The target is YigI, a bacterial medium/long-chain acyl-CoA thioesterase.

Target sequence: MTTIAERITASFNKQGLMTTLGAELSHVADGEVQITLPSSPHLSQQHGYLHAGAITSIVDSACGYAALTKAPDGFEVVTAEFKINLMRPALGKAFIAIGKVQNAGRLLTVCTGEVHALNDDGTPGKPIALIQATIVNIRQDG

Starting minibinder: SNLSEAEQALRDRTQERLDEVGEAFADRPFDPRQMRIVRKLARANFAGDYERTLRLVDALLNGDDDDDDQ

In silico complex, binder last:
Amino acid sequence: MTTIAERITASFNKQGLMTTLGAELSHVADGEVQITLPSSPHLSQQHGYLHAGAITSIVDSACGYAALTKAPDGFEVVTAEFKINLMRPALGKAFIAIGKVQNAGRLLTVCTGEVHALNDDGTPGKPIALIQATIVNIRQDG
Amino acid sequence: SNLSEAEQALRDRTQERLDEVGEAFADRPFDPRQMRIVRKLARANFAGDYERTLRLVDALLNGDDDDDDQ
């Protein structure tokens, strides 16, 4: 019998993009998933900040996995739409994306998410990005 | 949070109809035409356009084309 944390871990480990980024799955709970990303020079944009694409990728995945905690067995999820606001420069040694379910229907799940740079003591700083995402439950059989 | 009674009823009916889609497809995947409609209705719902969302639900469940973007 596979727990939800094992399902999400298996899915996360199959995501080549998360591996390429060096992202780590750091928290799985019912309706909430967190992904941590150490900064790397290979993820910078032209001014040395973490690239907006990396920020977007980890929070989109955190929202998707949060939605997956609400999906029945035999379903996967895909993101149908999101809007992200990039509010602050991505300065820091590490970042955390926090995805949370706001409403879980049978077809559509609405999530919000935040990205923060981590302070030296591991606590989140001010949010650097905010997202709202709509995620679709998709049956994979057939 | 200050939706009129009519707007609240529309939102509630839209959620109910979206759940009916989920039930109708609980045991089979969407084909490519159906998935295209699902993406459109998800976008309409995200934008709060519940009347368009309901029309797209009807198109999906009835097998109609989703050509309401005239």

All structures and binding changes here are a model's predictions for each variant, not measurements.

What happens when the binder's Leu18 and Leu54 both change to Ile?

Prediction: The modelled interaction gets stronger, and this variant becomes the reference, the design that later mutations build on. In helix 1, Leu18 rests against the target's Leu108, while Ile18 meets both Leu107 and Leu108, though binder Asn45 loses its packing there. Position 54 in helix 3 makes no lasting target contact, so a better hydrophobic fit at 18 is the likelier cause.

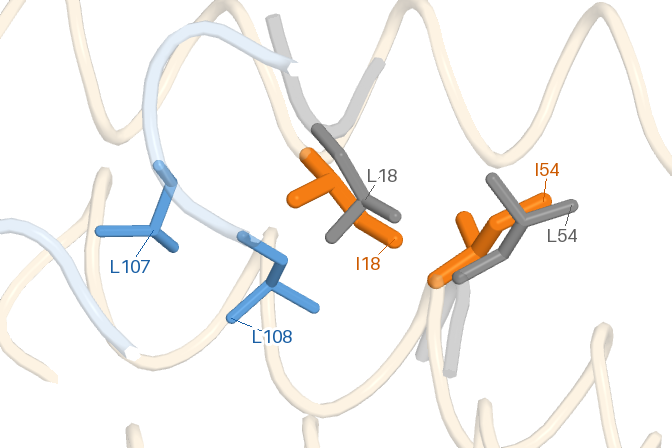
Leu18 to Ile and Leu54 to Ile, with old side chains in gray, new ones in orange, and target Leu107 and Leu108 in blue. In every panel, a dashed line is a polar contact in that particular model; the discussion ignores those that don't recur across predictions.

What do Glu5 to Pro and Phe30 to Pro do?

Prediction: The variant scores below the reference and is dropped. In the binder's loop, Phe30 lies against target Leu107, whereas Pro30 meets Ile138 instead. Position 5 in helix 1 is off the interface, and this step cannot separate the two prolines' effects.

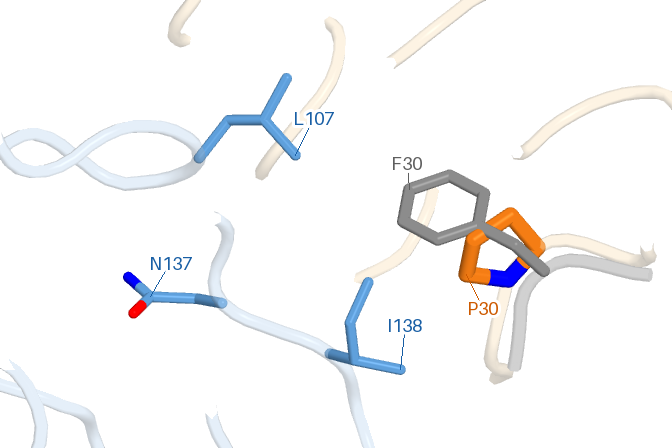
Phe30 to Pro, with target Leu107, Asn137 and Ile138.

How about Arg28 to Ala with Ala42 to Leu?

Prediction: Computed affinity falls sharply, and the binder can no longer be placed reliably. Ala42 in helix 2 sits against target Leu108, where leucine may be too bulky. The loop's Arg28 only grazes target Arg139, but its loss could also matter.

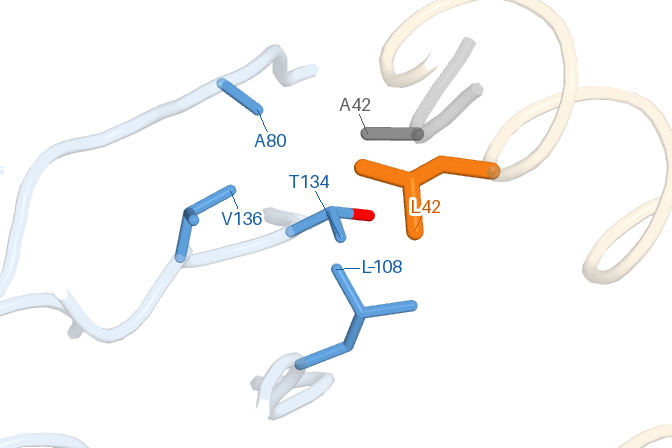
Ala42 to Leu, with target Ala80, Leu108, Thr134 and Val136.

What comes of Ala26 to Glu and Phe46 to Arg?

Prediction: Expected affinity rises, making this the new reference. Phe46 in helix 2 lies on a polar patch of target strands: Glu81, Lys83 and Gln132. Arg46 keeps touching Glu81 and Gln132 and adds a salt bridge to Glu81. In the loop, where Ala26 hardly reaches the target, Glu26 pairs with target Arg106, leans on Phe75 and makes a backbone hydrogen bond to Arg139.

Both mutations supply complementary charges, so either or both may help. Meanwhile, binder Ala42 moves from target Leu108 to Thr134, binder Arg39 picks up Ala80, and binder Met35 leaves Ile138.

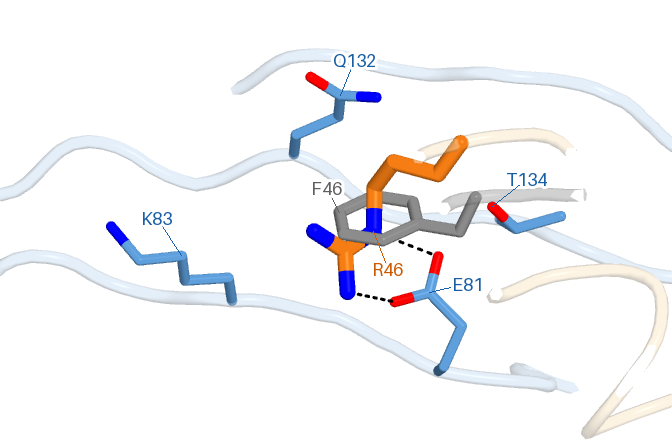
Phe46 to Arg, with target Glu81, Lys83, Gln132 and Thr134.

What if the loop takes Arg28 to Asp and Phe30 to Thr?

Prediction: The modelled interaction gets much weaker, with no dependable binding position. Phe30 covers the target's hydrophobic Leu107 and Ile138, which a small, polar threonine may do poorly. Reversing the charge at 28, on the fringe of the interface, might also unsettle the loop.

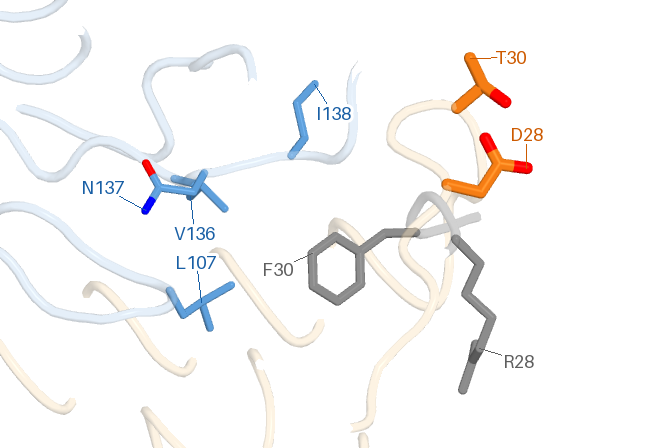
Phe30 to Thr and Arg28 to Asp, overlaid on the earlier pose near target Leu107 and Ile138.

How do Ile18 to Met and Arg28 to Ser fare?

Prediction: They score far below the reference. The binder shifts on the target, and Met18 keeps target Leu108 but loses Leu107. Ser28 skims target Arg139 just as arginine does, so the contacts point toward position 18 without ruling out 28.

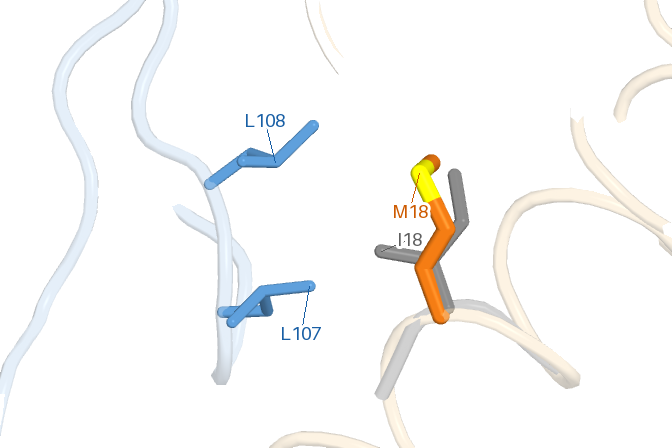
Ile18 to Met, with target Leu107 and Leu108.

And Ile18 to Phe with Ala42 to Asn?

Prediction: Modelled affinity falls steeply, and the binder's placement becomes uncertain. In the reference, Ile18 nestles against the two target leucines and Ala42 against target Thr134. Both replacements are larger, so crowding is plausible at either site.

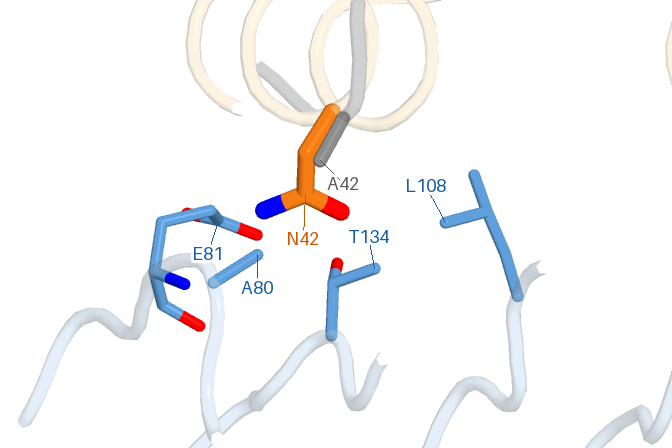
Ala42 to Asn, overlaid on the earlier pose near target Ala80, Glu81, Leu108 and Thr134.

What happens with Met35 to Phe, Arg39 to Ser and Ala42 to Gln, all in helix 2?

Prediction: The variant scores far below the reference and yields no trustworthy complex. Beforehand, Met35 touches target Val136, Arg39 hydrogen-bonds to the target backbone at Thr79 and Ala80, and Ala42 meets target Thr134. Extra bulk at 35 or 42 may lift the helix off these strands, and serine is probably too short for arginine's bonds.

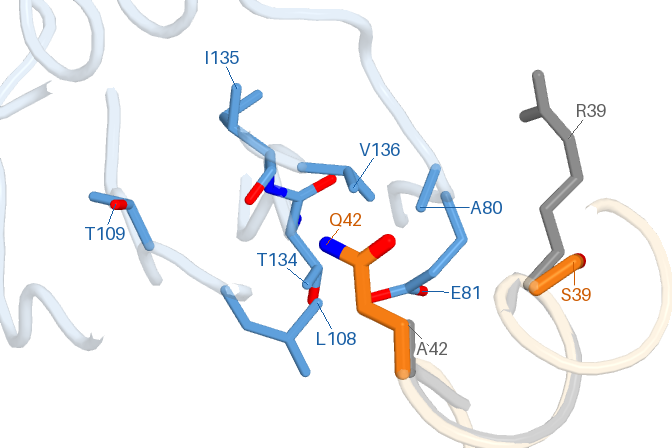
Ala42 to Gln and Arg39 to Ser, overlaid on the earlier pose near target Ala80, Thr134 and Val136.

What about Val21 to Ile and Phe30 to Tyr?

Prediction: Computed affinity falls a long way, leaving no clear binding mode. Val21 in helix 1 and Phe30 both press on target Leu107. That shared space may lack room for an added carbon or hydroxyl, though no reliable structure shows this.

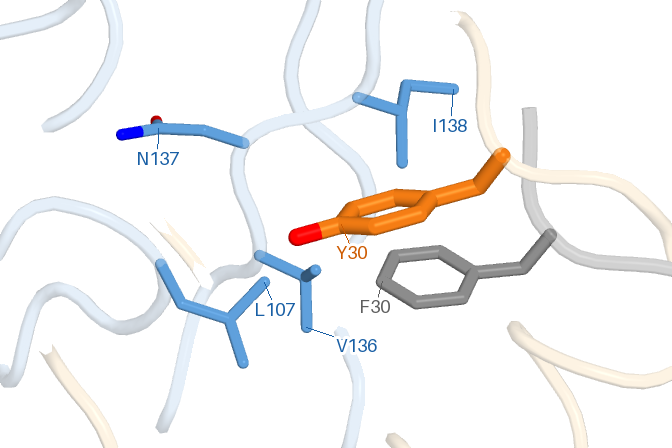
Phe30 to Tyr, with target Leu107, Val136 and Ile138.

Where do Arg46 to Gln, Val57 to Ala and Asp64 to Glu lead?

Prediction: The modelled interaction becomes far weaker. Gln46 hydrogen-bonds to target Thr134 and the backbone of Gln132 but gives up the Glu81 salt bridge, and binder Asp19 loses its packing against target Arg106. The missing charge is a likely cause. Positions 57 and 64 are off the interface, although Ala57 could loosen the binder's own fold.

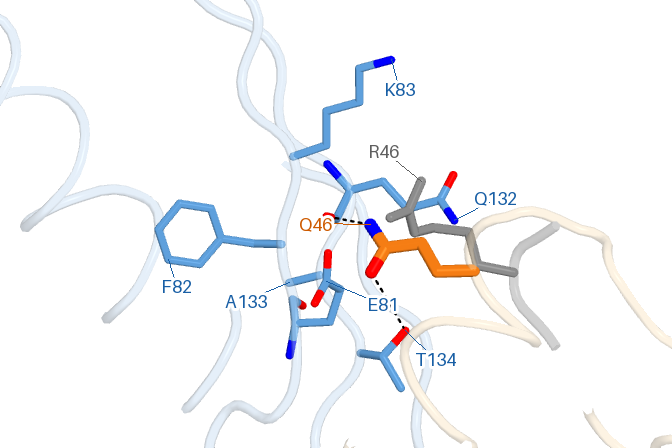
Arg46 to Gln, with target Glu81, Gln132 and Thr134.

What is the effect of Gln15 to Ala, Arg39 to Gln and Asn45 to Asp?

Prediction: Expected affinity falls. Gln39 still touches target Ala80 but lacks arginine's hydrogen bonds to the backbone. Ala15 in helix 1 loses faint contacts with target Asn103 and Gly105, and Asp45 in helix 2 sets a charge against the target's hydrophobic Leu108. Any of these could contribute.

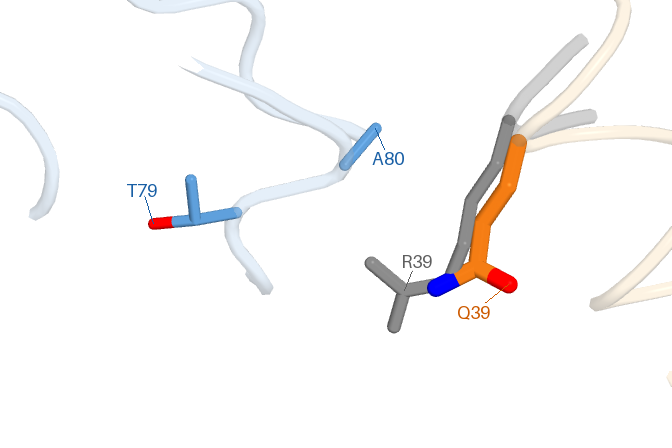
Arg39 to Gln, with target Thr79 and Ala80.

How does the binder respond to Gly22 to Lys, Arg39 to Phe and Arg46 to Gln?

Prediction: It scores far below the reference and cannot be positioned with confidence. Removing both arginines takes away the groups that bond to the target's backbone and Glu81. Lys22 in helix 1 may also be repelled by nearby target Arg106.

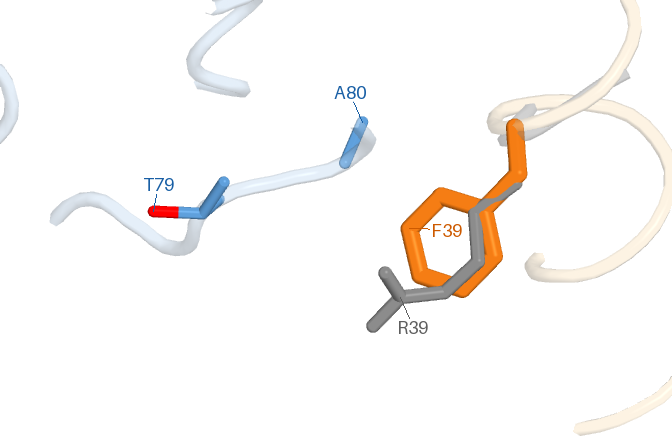
Arg39 to Phe, overlaid on the earlier pose near target Thr79 and Ala80.

What follows from Ile18 to Leu and Arg46 to Val?

Prediction: Modelled affinity falls sharply. Leu18 misses target Leu107, while the short, uncharged Val46 loses target Glu81 and only brushes Gln132 and Thr134. Binder Asp19 also lets go of target Arg106. Ala42 regains target Leu108, apparently too little to compensate.

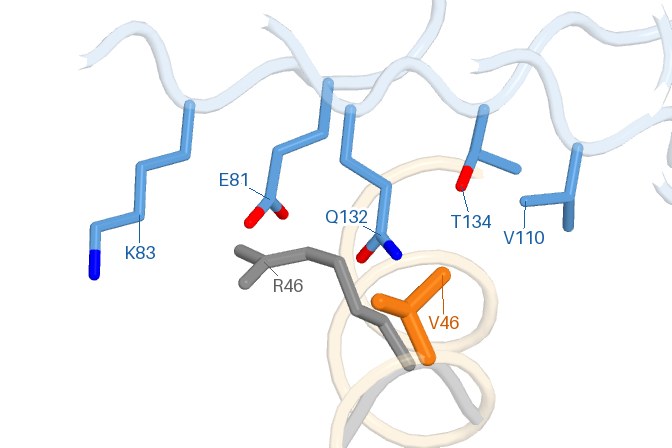
Arg46 to Val, with target Glu81, Gln132 and Thr134.

What about Val21 to Ile, Gly22 to Ile and Asn45 to Phe together?

Prediction: The modelled interaction gets much weaker. Ile21 keeps target Leu107, and Phe45 finds no lasting partner. Ile22 reaches target Phe75, Arg106 and Leu107, where glycine makes little contact, and seems to displace binder Glu26 from the first two. The Arg106 salt bridge passes to binder Glu23.

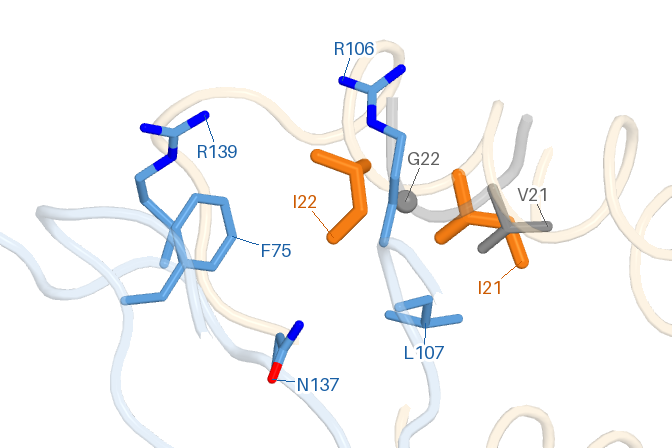
Gly22 to Ile and Val21 to Ile, with target Phe75, Arg106 and Leu107.

What do Glu5 to Pro, Gln15 to Asn and Phe30 to Pro do?

Prediction: This variant scores above the reference and replaces it. Pro30 keeps target Ile138 but loses Leu107, Asn15 just grazes target Asn103, and Pro5 stays off the interface. Binder Glu23 joins Glu26 in pairing with target Arg106, while Glu26 leaves Phe75.

The added salt bridge may help. The same prolines scored below the reference in step 2, so their effect seems to depend on Asn15 or on the Glu26 and Arg46 acquired since.

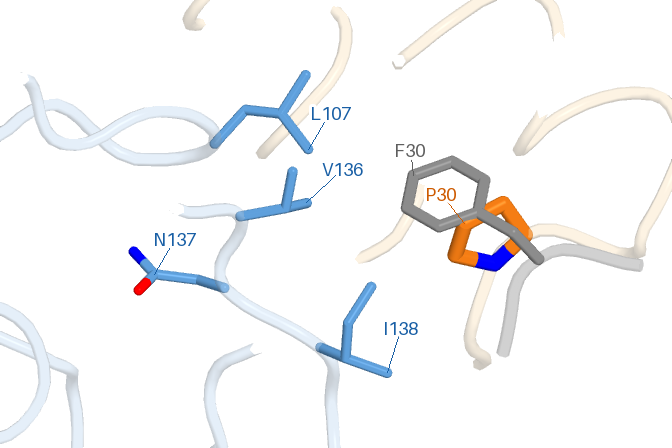
Phe30 to Pro, with target Leu107, Val136 and Ile138.

How do Ile18 to Leu and Asp31 to Thr compare?

Prediction: Computed affinity falls relative to the new reference. Leucine again touches target Leu108 without Leu107. Loop position 31 has no lasting target contact in either form, making 18 the likelier source of the loss.

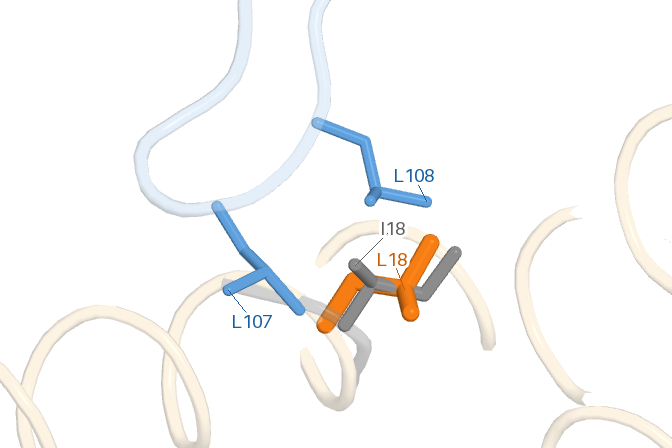
Ile18 to Leu, with target Leu107 and Leu108.

What happens with Arg28 to Asp and Arg39 to Trp?

Prediction: The pair scores far below the reference. Trp39 rests on target Ala80 as arginine does, and Asp28 loses a faint touch on target Arg139. Binder Arg46 leaves target Gln132, Met35 trades target Val136 for Ile138, and the loop gains contacts with target Phe75 and Arg139. These mixed changes do not explain so large a drop.

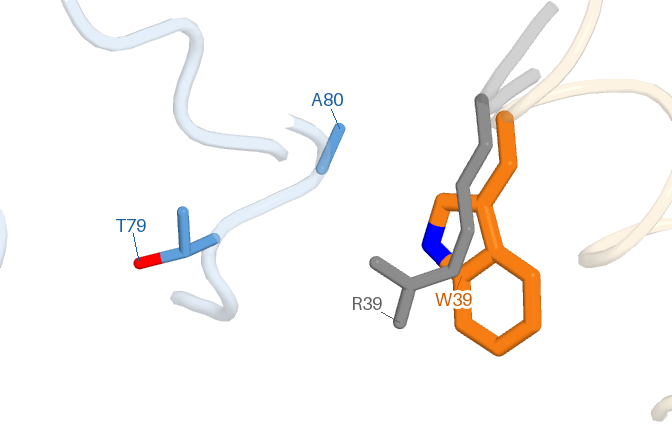
Arg39 to Trp, with target Thr79 and Ala80.

And Asn15 to Gln with Ile18 to Leu?

Prediction: The modelled interaction gets weaker. Gln15 adds only a glancing contact with target Gly105, while Leu18 gives up target Leu107. This again suggests that isoleucine, which branches nearer the backbone, better fits the target's leucine pair.

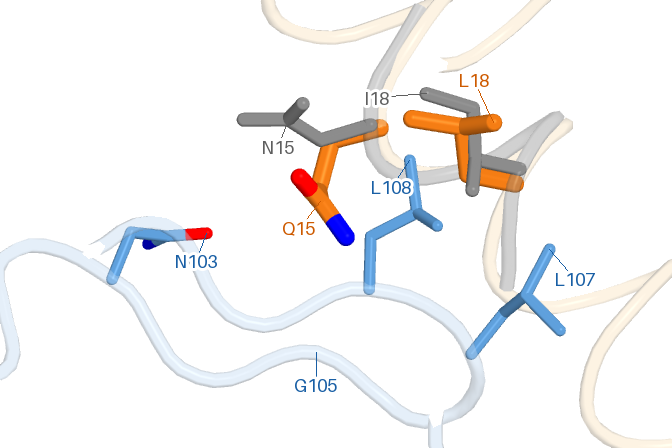
Ile18 to Leu and Asn15 to Gln, with target Asn103, Gly105, Leu107 and Leu108.

What comes of Glu26 to Trp and Arg43 to His?

Prediction: Expected affinity falls. Trp26 lies against target Pro72 and Phe75 and keeps the backbone hydrogen bond to Arg139, but forfeits the Arg106 salt bridge. In helix 2, His43 hydrogen-bonds to target Glu81, which Arg43 rests against. Both mutations probably reduce charge complementarity.

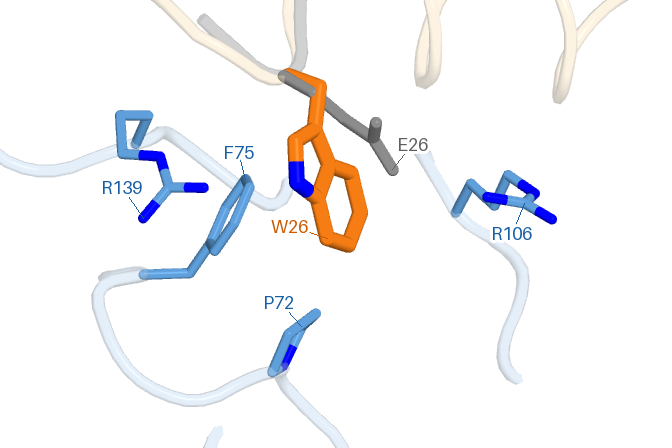
Glu26 to Trp, with target Pro72, Phe75, Arg106 and Arg139.

The best design is the reference from step 15, which scores far above the start and has a confidently predicted interface. It carries Glu5 to Pro, Gln15 to Asn, Leu18 to Ile, Ala26 to Glu, Phe30 to Pro, Phe46 to Arg and Leu54 to Ile.

Final sequence: SNLSPAEQALRDRTNERIDEVGEAFEDRPPDPRQMRIVRKLARANRAGDYERTIRLVDALLNGDDDDDDQ

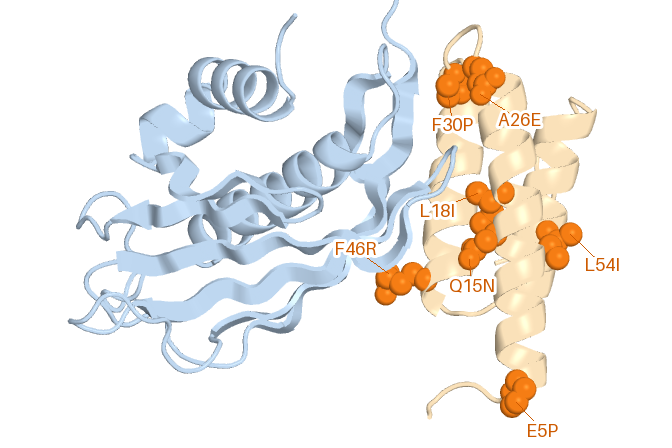
The final complex, with the target in pale blue, the binder in pale orange, and side chains that differ from the start as orange spheres.

For YigI, the predictions favor a snug hydrophobic center flanked by complementary charges. Binder Ile18, Val21, Val38 and Leu41 cover the target's Leu107 and Leu108, with isoleucine the apparent preference at 18. Met35 and Pro30 extend that cover to target Val136 and Ile138, though the proline's value depends on context. On one flank, the acidic Asp19, Glu23 and Glu26 surround target Arg106. On the other, Arg43 and Arg46 face target Glu81, and Arg39 lies over target Ala80.

The predictions disfavor enlarging Gly22 or Ala42, putting isoleucine at 21, placing threonine or tyrosine at 30, and removing the charges at 26, 39 or 46. Every variant lacking Arg28 also scores far lower, although that residue scarcely meets the target. Because each step combines mutations, these preferences are inferred from patterns rather than isolated effects.